Q: The target is an archaeal KEOPS complex subunit: MFQCVIKIKNENAREILKSLEIENRGYVDSRLEGEYLIFEIKSNNFKSFYRTVDDLMNALSLAVNIMKE

The starting antibody Fv, with each chain numbered sequentially, is: VH: QVQLVESGGGVVQPGGSLRLSCAASGFTFSSDNMHWVRQVPGKGLEWVAIISSNGLVIYYADSVQGRFTISRDNSKKTLFLRMNSLRAEDTAVYYCAKDLNGEFVFDYWGQGTLVTVSS VL: DIQMTQSPSTLSASVGDRVTITCRASQGIDDNLAWYQQKPGKAPKLLIYKASSLASGVPSRFSGSGSGTEFTLTITSLQPEDFATYYCQQSYSLITFGQGTKVEIK

The predicted pose of the binder on its target:
């Protein structure tokens, strides 16, 4: 079992979560706690796990940069 | 033509440190995951670490976790491995390896650089 | 960890022979299996990935088959440049390699 938890504090947390369309990203569970975005990724397959984490990190990086506008 | 050239290997005492470099050319370095793989001379292969194309996602083999640091500089097309707290079992030829489209197989390898850890 | 066991450890053959090398995984890995060729003093060269996909520039006399736990690499007509050591590699759970099979001239 490969597992990762990503926790991000951002004032635009709700808008960032909406822009990511998480319901369309397999293996990712997400929630909001105030200004915190929390993502949990689990898989028994390393390739799927690594790709999912990488895709999420790329999407988060883009979304955070756009919100700084 | 894809080329990977490792450097920085040498002889070091147990507990010592080394920094390996890998110069890449002939492909879009910033688009590919990169790995380090090692081989004890005349023996088997052992995967060491992976770093994603943008450097954000890193994973280590258990045998090196906490002692080795993989990194990359995409502007200089260079991959790095900083090795701390070296042990005799870290003695190997270290290869820089290009990932084939996220398949976690290695379509191009460098020539390798030898690291020897001995008293 | 997934252990990869190759057989035989050493194989003697002549030019023109059909050669088969076996790789067994300690648990199912679907098709996440690659084959490499390595000559003394050189880095490994990718031959096969996804169990049966031929890597770019690899001669068609090389083929791979299998899924799950048992895999084979076949060379249908051994050439002088094929005397080398061959490794299998899984990528289902982290990455591990077989111990190698040396193909020698008879």
């Amino acid at each position: 079992m490969f597992q990762c938890v990503i926790k991000i504090k951002n004032e635009n947390a709700r808008e960032i979560l909406k822009s990511l369309e998480i319901e369309n990203r397999g293996y990712v569970d997400s929630r909001l706690e105030g200004e915190y975005l929390i993502f949990e990724i689990k898989s028994n397959n390393f390739k799927s796990f690594y790709r999912t984490v990488d895709d999420l990190m790329n999407a988060l990086s883009l979304a955070v940069n756009i919100m700084k506008e | 033509q894809v080329q990977l050239v490792e450097s920085g290997g040498g002889v070091v005492q147990p507990g010592g440190s080394l920094r390996l470099s890998c110069a890449a050319s002939g492909f879009t370095f910033s688009s590919d995951n990169m790995h380090w793989v090692r081989q004890v001379p005349g023996k088997g292969l052992e995967w060491v670490a992976i770093i994603s194309s943008n450097g954000l996602v890193i994973y280590y083999a258990d045998s090196v976790q906490g002692r080795f640091t993989i990194s990359r500089d995409n502007s200089k097309k260079t991959l790095f491995l900083r090795m701390n707290s070296l042990r005799a079992e870290d003695t190997a030829v270290y290869y820089c390896a290009k990932d084939l489209n996220g398949e976690f197989v290695f379509d191009y390898w460098g020539q390798g650089t030898l690291v020897t850890v001995s008293s | 960890d997934i252990q990869m066991t190759q057989s035989p450890s050493t194989l003697s053959a002549s030019v023109g022979d059909r050669v088969t090398i076996t790789c067994r995984a300690s648990q199912g890995i679907d098709d996440n299996l690659a084959w490499y060729q390595q000559k003394p003093g050189k880095a490994p060269k990718l031959l096969i990935y996804k169990a049966s996909s031929l890597a770019s520039g690899v001669p068609s006399r090389f083929s791979g088959s299998g899924s799950g736990t048992e895999f084979t690499l076949t060379i249908t007509s051994l050439q002088p440049e094929d005397f080398a050591t061959y490794y299998c590699q899984q990528s289902y759970s982290l990455i591990t390699f077989g111990q190698g099979t040396k193909v020698e001239i008879k």

All structures and binding changes here are computational predictions, not observations.

Would alanine in place of heavy Asn33, with arginine in place of light Leu94, strengthen the grip on the target?

A: No, the predicted grip is far weaker. Heavy Asn33 only grazes the target, while light Leu94 rests against target Phe2 and Phe46. A charge may suit that aromatic patch poorly, but the variant has no reliable pose to inspect.

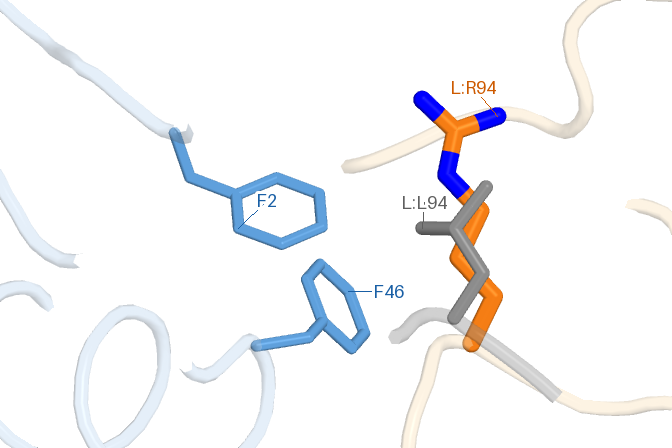
Arginine in place of light Leu94 near target Phe2 and Phe46, with the old side chain gray, the new one orange and target residues blue. Only one of the repeated predictions is pictured each time, with dashes for its possible hydrogen bonds; the text counts only contacts that most of the models share.

Q: Does methionine in place of heavy Ser52, with alanine in place of heavy Gly102, outperform the parent sequence?

A: No, it is predicted to underperform. Both new side chains touch target Tyr50, and the methionine reaches target Val53. However, hydrogen bonds disappear from heavy Ser52 and Val57 to target Tyr50, heavy Gly102 to target Arg51, and heavy Asn54 to target Asn58. The added packing apparently cannot compensate.

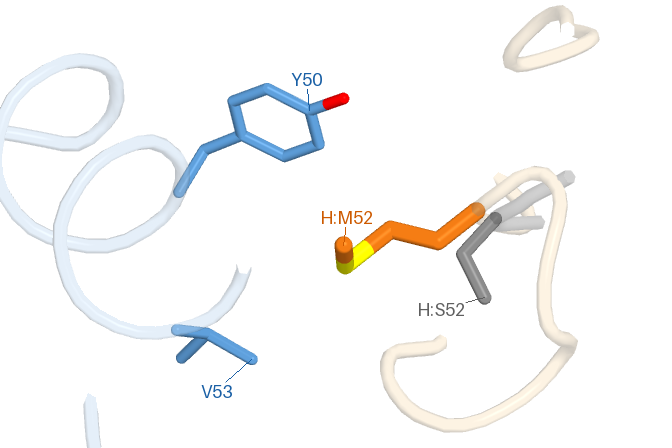
Methionine in place of heavy Ser52 near target Tyr50 and Val53, with the old binder laid onto the new pose.

Q: Is isoleucine in place of heavy Val57, with aspartate in place of heavy Glu103, favourable or unfavourable?

A: Unfavourable for predicted binding. The isoleucine keeps most of valine's contacts but loses target Met57. The shorter aspartate retains the salt bridge to target Arg51, trading the one to target Lys47 for a backbone hydrogen bond. Either substitution could be responsible.

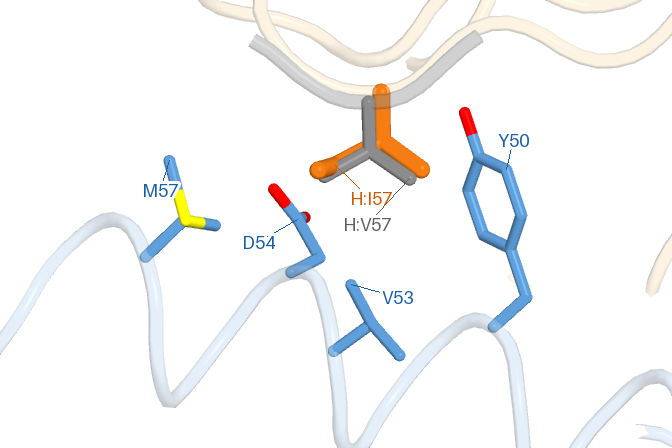
Isoleucine in place of heavy Val57, with target Tyr50, Val53, Asp54 and Met57.

Q: Should I expect tyrosine in place of heavy Ile50, with aspartate in place of light Ser91, to change binding?

A: Yes, much for the worse in the prediction. In the parent sequence, heavy Ile50 lies against target Tyr50 and light Ser91 brushes target Lys47. A large ring might crowd the interface, though no dependable pose emerges to show it.

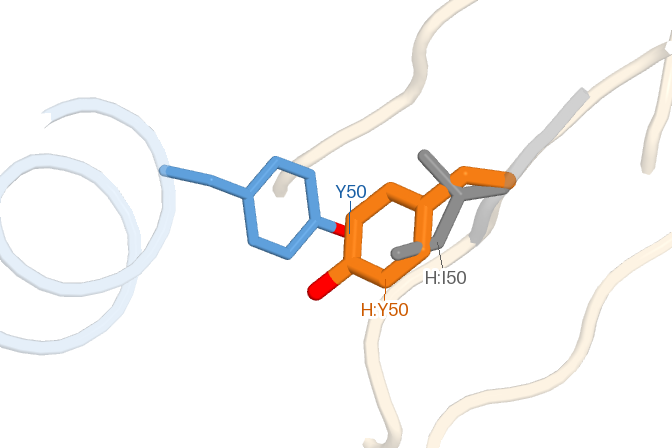
Tyrosine in place of heavy Ile50 near target Tyr50, with the variant laid onto the earlier pose.

Q: Would phenylalanine in place of heavy Ile50, with methionine in place of heavy Gly102, tighten binding?

A: No, modelled binding is far weaker. Without a credible pose, the fate of the glycine's backbone bond to target Arg51 is unknown. Both rings tried at heavy position 50 accompany large losses, suggesting limited room, although neither comes alone.

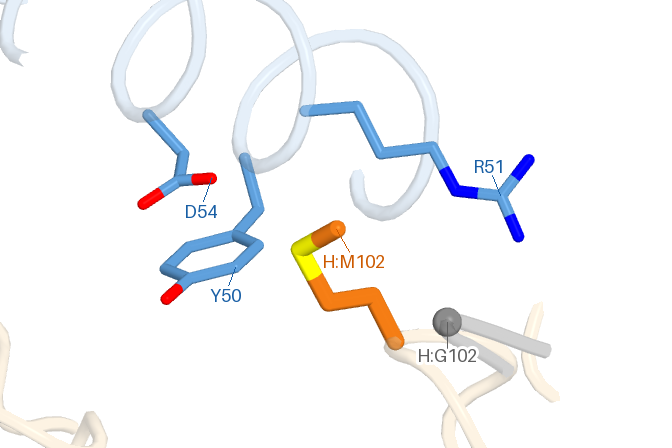
Methionine in place of heavy Gly102, with target Tyr50, Arg51 and Asp54.

Q: Does a variant with lysine in place of heavy Val57 and tyrosines in place of heavy Gly102 and Phe104 beat the parent sequence?

A: No, it is predicted to fall far short. The valine nestles among target Tyr50, Val53, Asp54 and Met57, and the phenylalanine meets target Phe46, Lys47 and Tyr50. Polar groups may disturb these largely nonpolar contacts, but the pose is too uncertain to tell.

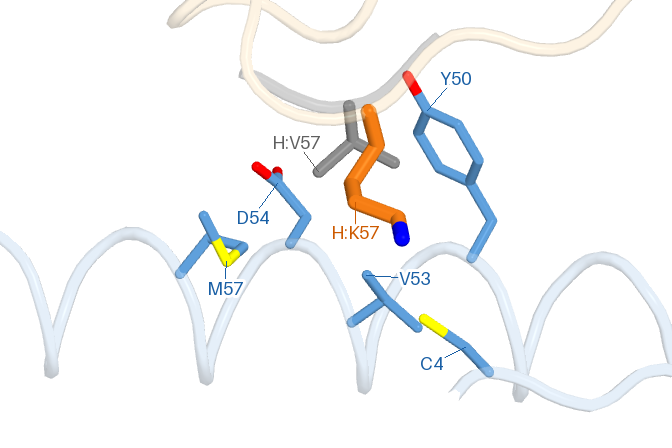
Lysine in place of heavy Val57 near target Tyr50, Val53, Asp54 and Met57, with the variant laid onto the earlier pose.

Q: How do you rate aspartate in place of light Asn32, with glycine in place of light Ser93?

A: Favourable for predicted binding, so this becomes the parent sequence. The asparagine's hydrogen bond to target Lys47 becomes a salt bridge, and the aspartate also hydrogen-bonds to target Asn45. Light position 93 stays marginal, while heavy Trp47 gains target Phe46 and heavy Tyr59 loses target Phe2. Charge pairing plausibly helps, despite light Lys50 now sitting near the target lysine.

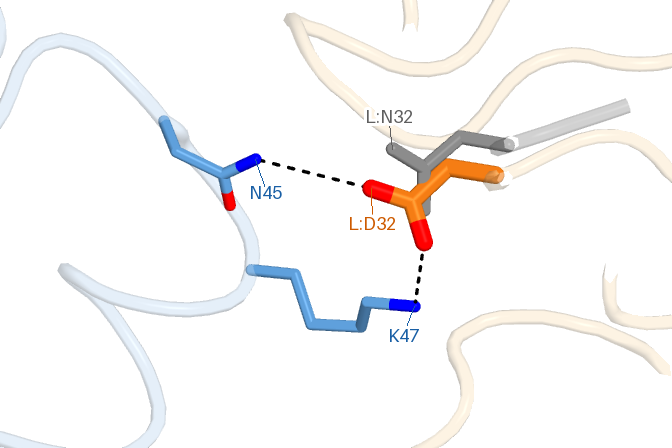
Aspartate in place of light Asn32, with target Asn45 and Lys47.

Q: Is binding left intact by glutamate in place of heavy Ser52, phenylalanine in place of heavy Tyr59 and arginine in place of light Lys50?

A: No, it is predicted to worsen greatly. The glutamate keeps the backbone bond to target Tyr50 but approaches target Asp54, probably causing repulsion. Heavy Glu103 also loses its salt bridge to target Arg51. The phenylalanine adds packing against target Phe49 and Tyr50, while the arginine makes no lasting contact.

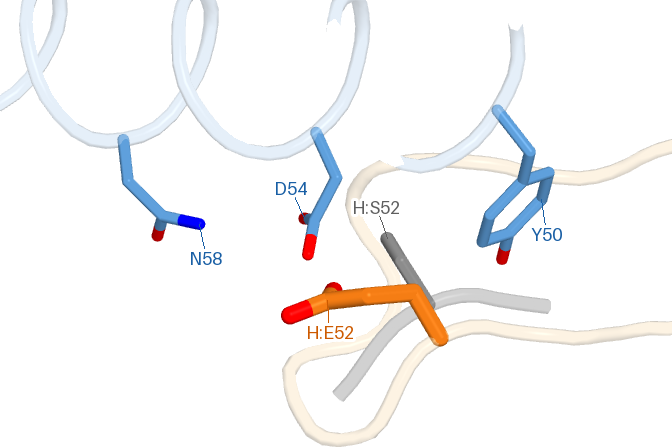
Glutamate in place of heavy Ser52, with target Tyr50, Asp54 and Asn58.

Q: Would tyrosine in place of heavy Phe104, with glycine in place of light Asp32, strengthen the grip?

A: No, the computed grip weakens. Glycine gives up the aspartate's bonds to target Asn45 and Lys47. The tyrosine keeps target Lys47 and Tyr50 but loses target Phe46, and heavy Glu103 lets go of target Arg51. Both polar and nonpolar losses may contribute.

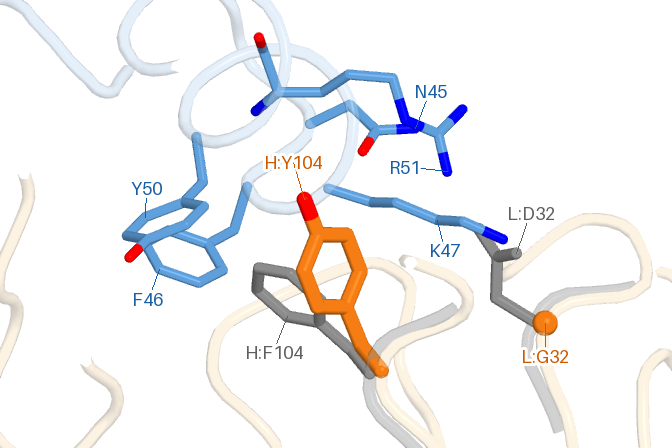
Tyrosine in place of heavy Phe104 and glycine in place of light Asp32, with target Asn45, Phe46, Lys47, Tyr50 and Arg51.

Q: Does tryptophan in place of light Tyr92, with proline in place of light Gly93, outperform the parent sequence?

A: No, it underperforms badly in the prediction. Tryptophan preserves the backbone bond to target Phe46 and packing against target Asn45, but loses target Asn44. Proline gains target Phe2, while light Asp32 loses its bond to target Asn45. These modest shifts hardly explain so large a drop.

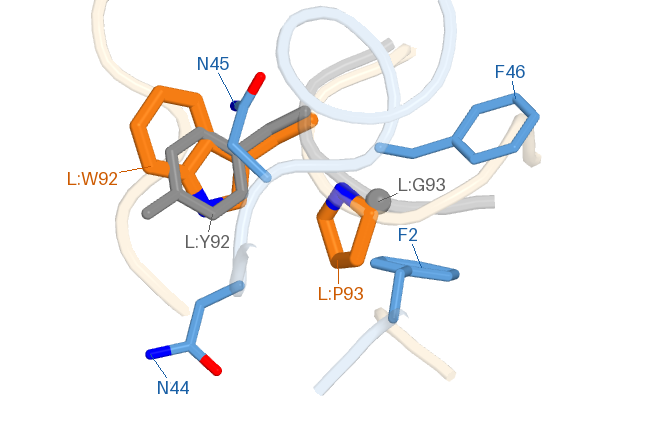
Tryptophan in place of light Tyr92 and proline in place of light Gly93, with target Phe2, Asn44, Asn45 and Phe46.

Q: Is leucine in place of heavy Phe104, with tyrosine in place of light Leu94, favourable or unfavourable?

A: Favourable for modelled binding, and both carry forward. The new leucine keeps target Phe46 and Lys47 but releases target Tyr50. Heavy Tyr59 now meets that ring and target Phe49, and heavy Asn101 gains a backbone bond to target Arg51. The new tyrosine still covers target Phe2 and Phe46, so the swap may fit this aromatic surface better.

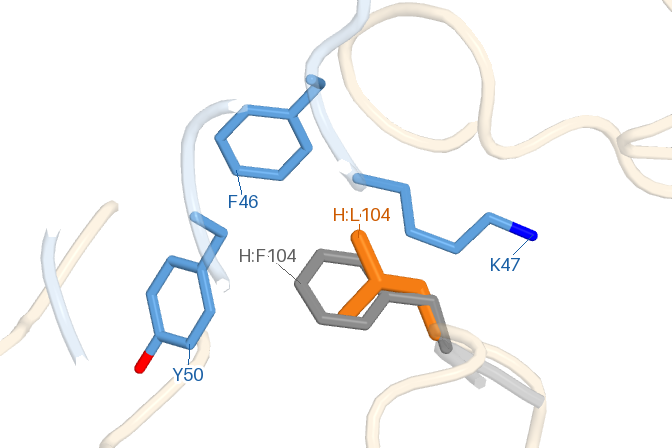
Leucine in place of heavy Phe104, with target Phe46, Lys47 and Tyr50.

Q: Should I expect a change from alanine in place of heavy Asn33, glutamine in place of heavy Asn54 and leucine in place of heavy Gly102?

A: Yes, predicted binding improves, making this the parent sequence. The leucine keeps glycine's backbone bond to target Arg51 and adds packing against target Tyr50, Arg51 and Asp54, the likeliest source of the gain. The glutamine drops the hydrogen bond to target Asn58. The alanine makes no stable contact, and its tolerance here casts suspicion on light Arg94 in the first variant.

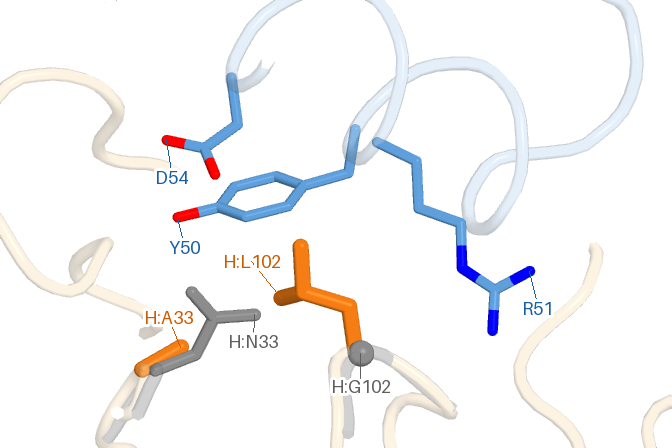
Leucine in place of heavy Gly102 and alanine in place of heavy Asn33, with target Tyr50, Arg51 and Asp54.

Q: Would tyrosine in place of heavy Ile51, with threonine in place of light Tyr94, tighten binding?

A: No, predicted binding is much weaker. The small threonine keeps target Phe2 but loses target Phe46. The new tyrosine replaces a glancing contact with none, yet neighbouring heavy Ser52 and Val57 lose their backbone bonds to target Tyr50, suggesting a shifted loop. New hydrogen bonds to target Asp54 and Asn58 apparently cannot compensate.

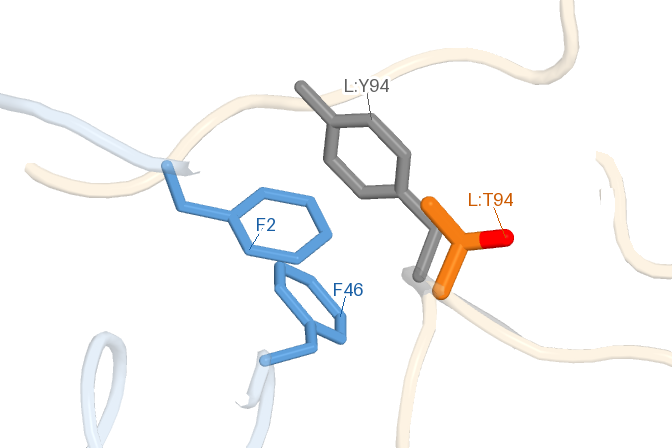
Threonine in place of light Tyr94, with target Phe2 and Phe46.

Q: Does tyrosine in place of heavy Leu104, with asparagine in place of light Tyr94, beat the parent sequence?

A: No, it is predicted to do far worse. The new tyrosine bonds to the backbone of target Lys47 and meets target Tyr50, but abandons target Phe46. The asparagine merely skims target Phe2 and Phe46, so that nonpolar patch is probably poorly covered. Light Asp32 also loses its bond to target Asn45, and light Ser91 a backbone bond to target Lys47.

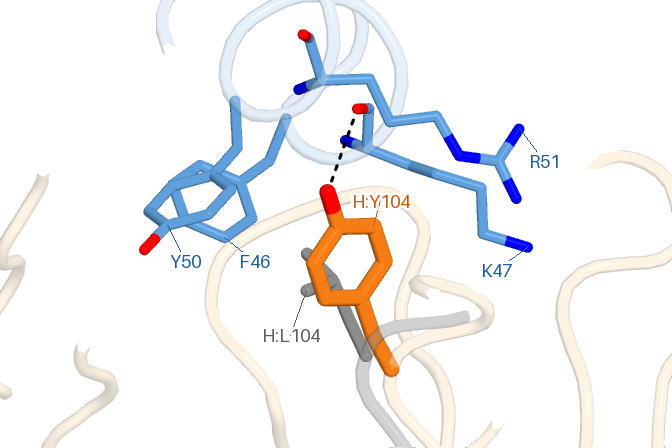
Tyrosine in place of heavy Leu104, with target Phe46, Lys47, Tyr50 and Arg51.

Q: How do you rate glutamate in place of heavy Leu56, with tyrosine in place of heavy Glu103?

A: It looks neutral for predicted binding, and the parent sequence stays. The new glutamate touches target Met57 as leucine does. The tyrosine forfeits the salt bridges to target Lys47 and Arg51, while heavy Asn101 regains a backbone bond to the latter. Those bridges may be dispensable, or their loss offset.

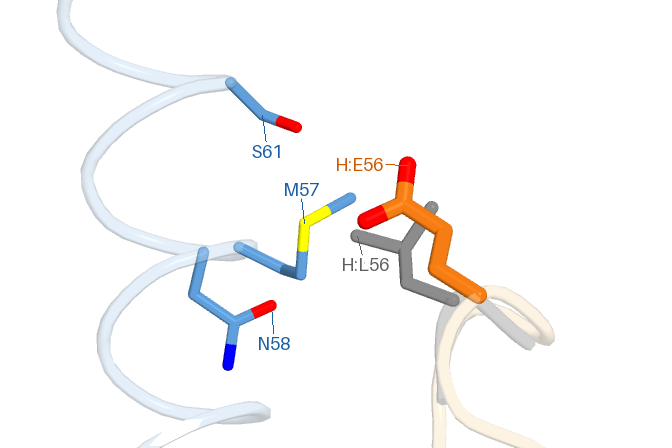
Glutamate in place of heavy Leu56, with target Met57, Asn58 and Ser61.

Q: Which design is best overall?

A: The one with heavy Ala33, Gln54, Leu102 and Leu104 and light Asp32, Gly93 and Tyr94, predicted to bind far better than the start: VH: QVQLVESGGGVVQPGGSLRLSCAASGFTFSSDAMHWVRQVPGKGLEWVAIISSQGLVIYYADSVQGRFTISRDNSKKTLFLRMNSLRAEDTAVYYCAKDLNLELVFDYWGQGTLVTVSS VL: DIQMTQSPSTLSASVGDRVTITCRASQGIDDDLAWYQQKPGKAPKLLIYKASSLASGVPSRFSGSGSGTEFTLTITSLQPEDFATYYCQQSYGYITFGQGTKVEIK

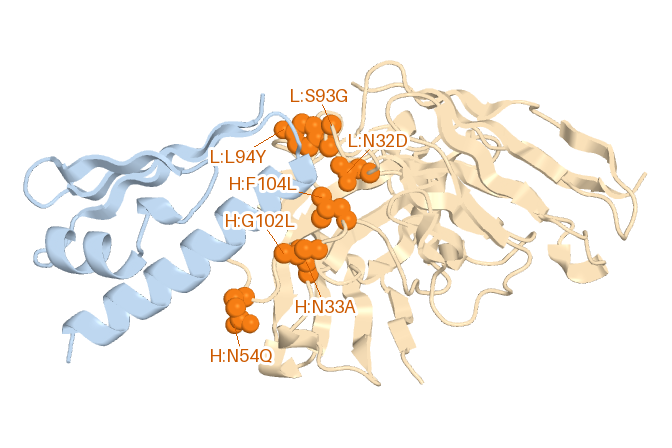
The final complex, with the target pale blue, the binder pale orange and side chains differing from the start as orange spheres.

Q: What does this target want from a binder?

A: The predictions favor nonpolar coverage of the helix carrying target Phe46 and Tyr50, held by backbone hydrogen bonds. Heavy Leu104 and light Tyr94 cover target Phe46, with the tyrosine also reaching target Phe2. Around target Tyr50 sit heavy Ile50, a small Ser52, Val57, Tyr59 and Leu102. Light Tyr92 holds the backbone of target Phe46, and an acid at light position 32 pairs with target Lys47. Heavy positions 56 and 103 seem more forgiving.

The predictions disfavor rings at heavy position 50, methionine or glutamate at heavy 52, tyrosine at heavy 104, and small polar or charged residues at light 94. Every substitution comes with others, so these individual preferences remain inferences.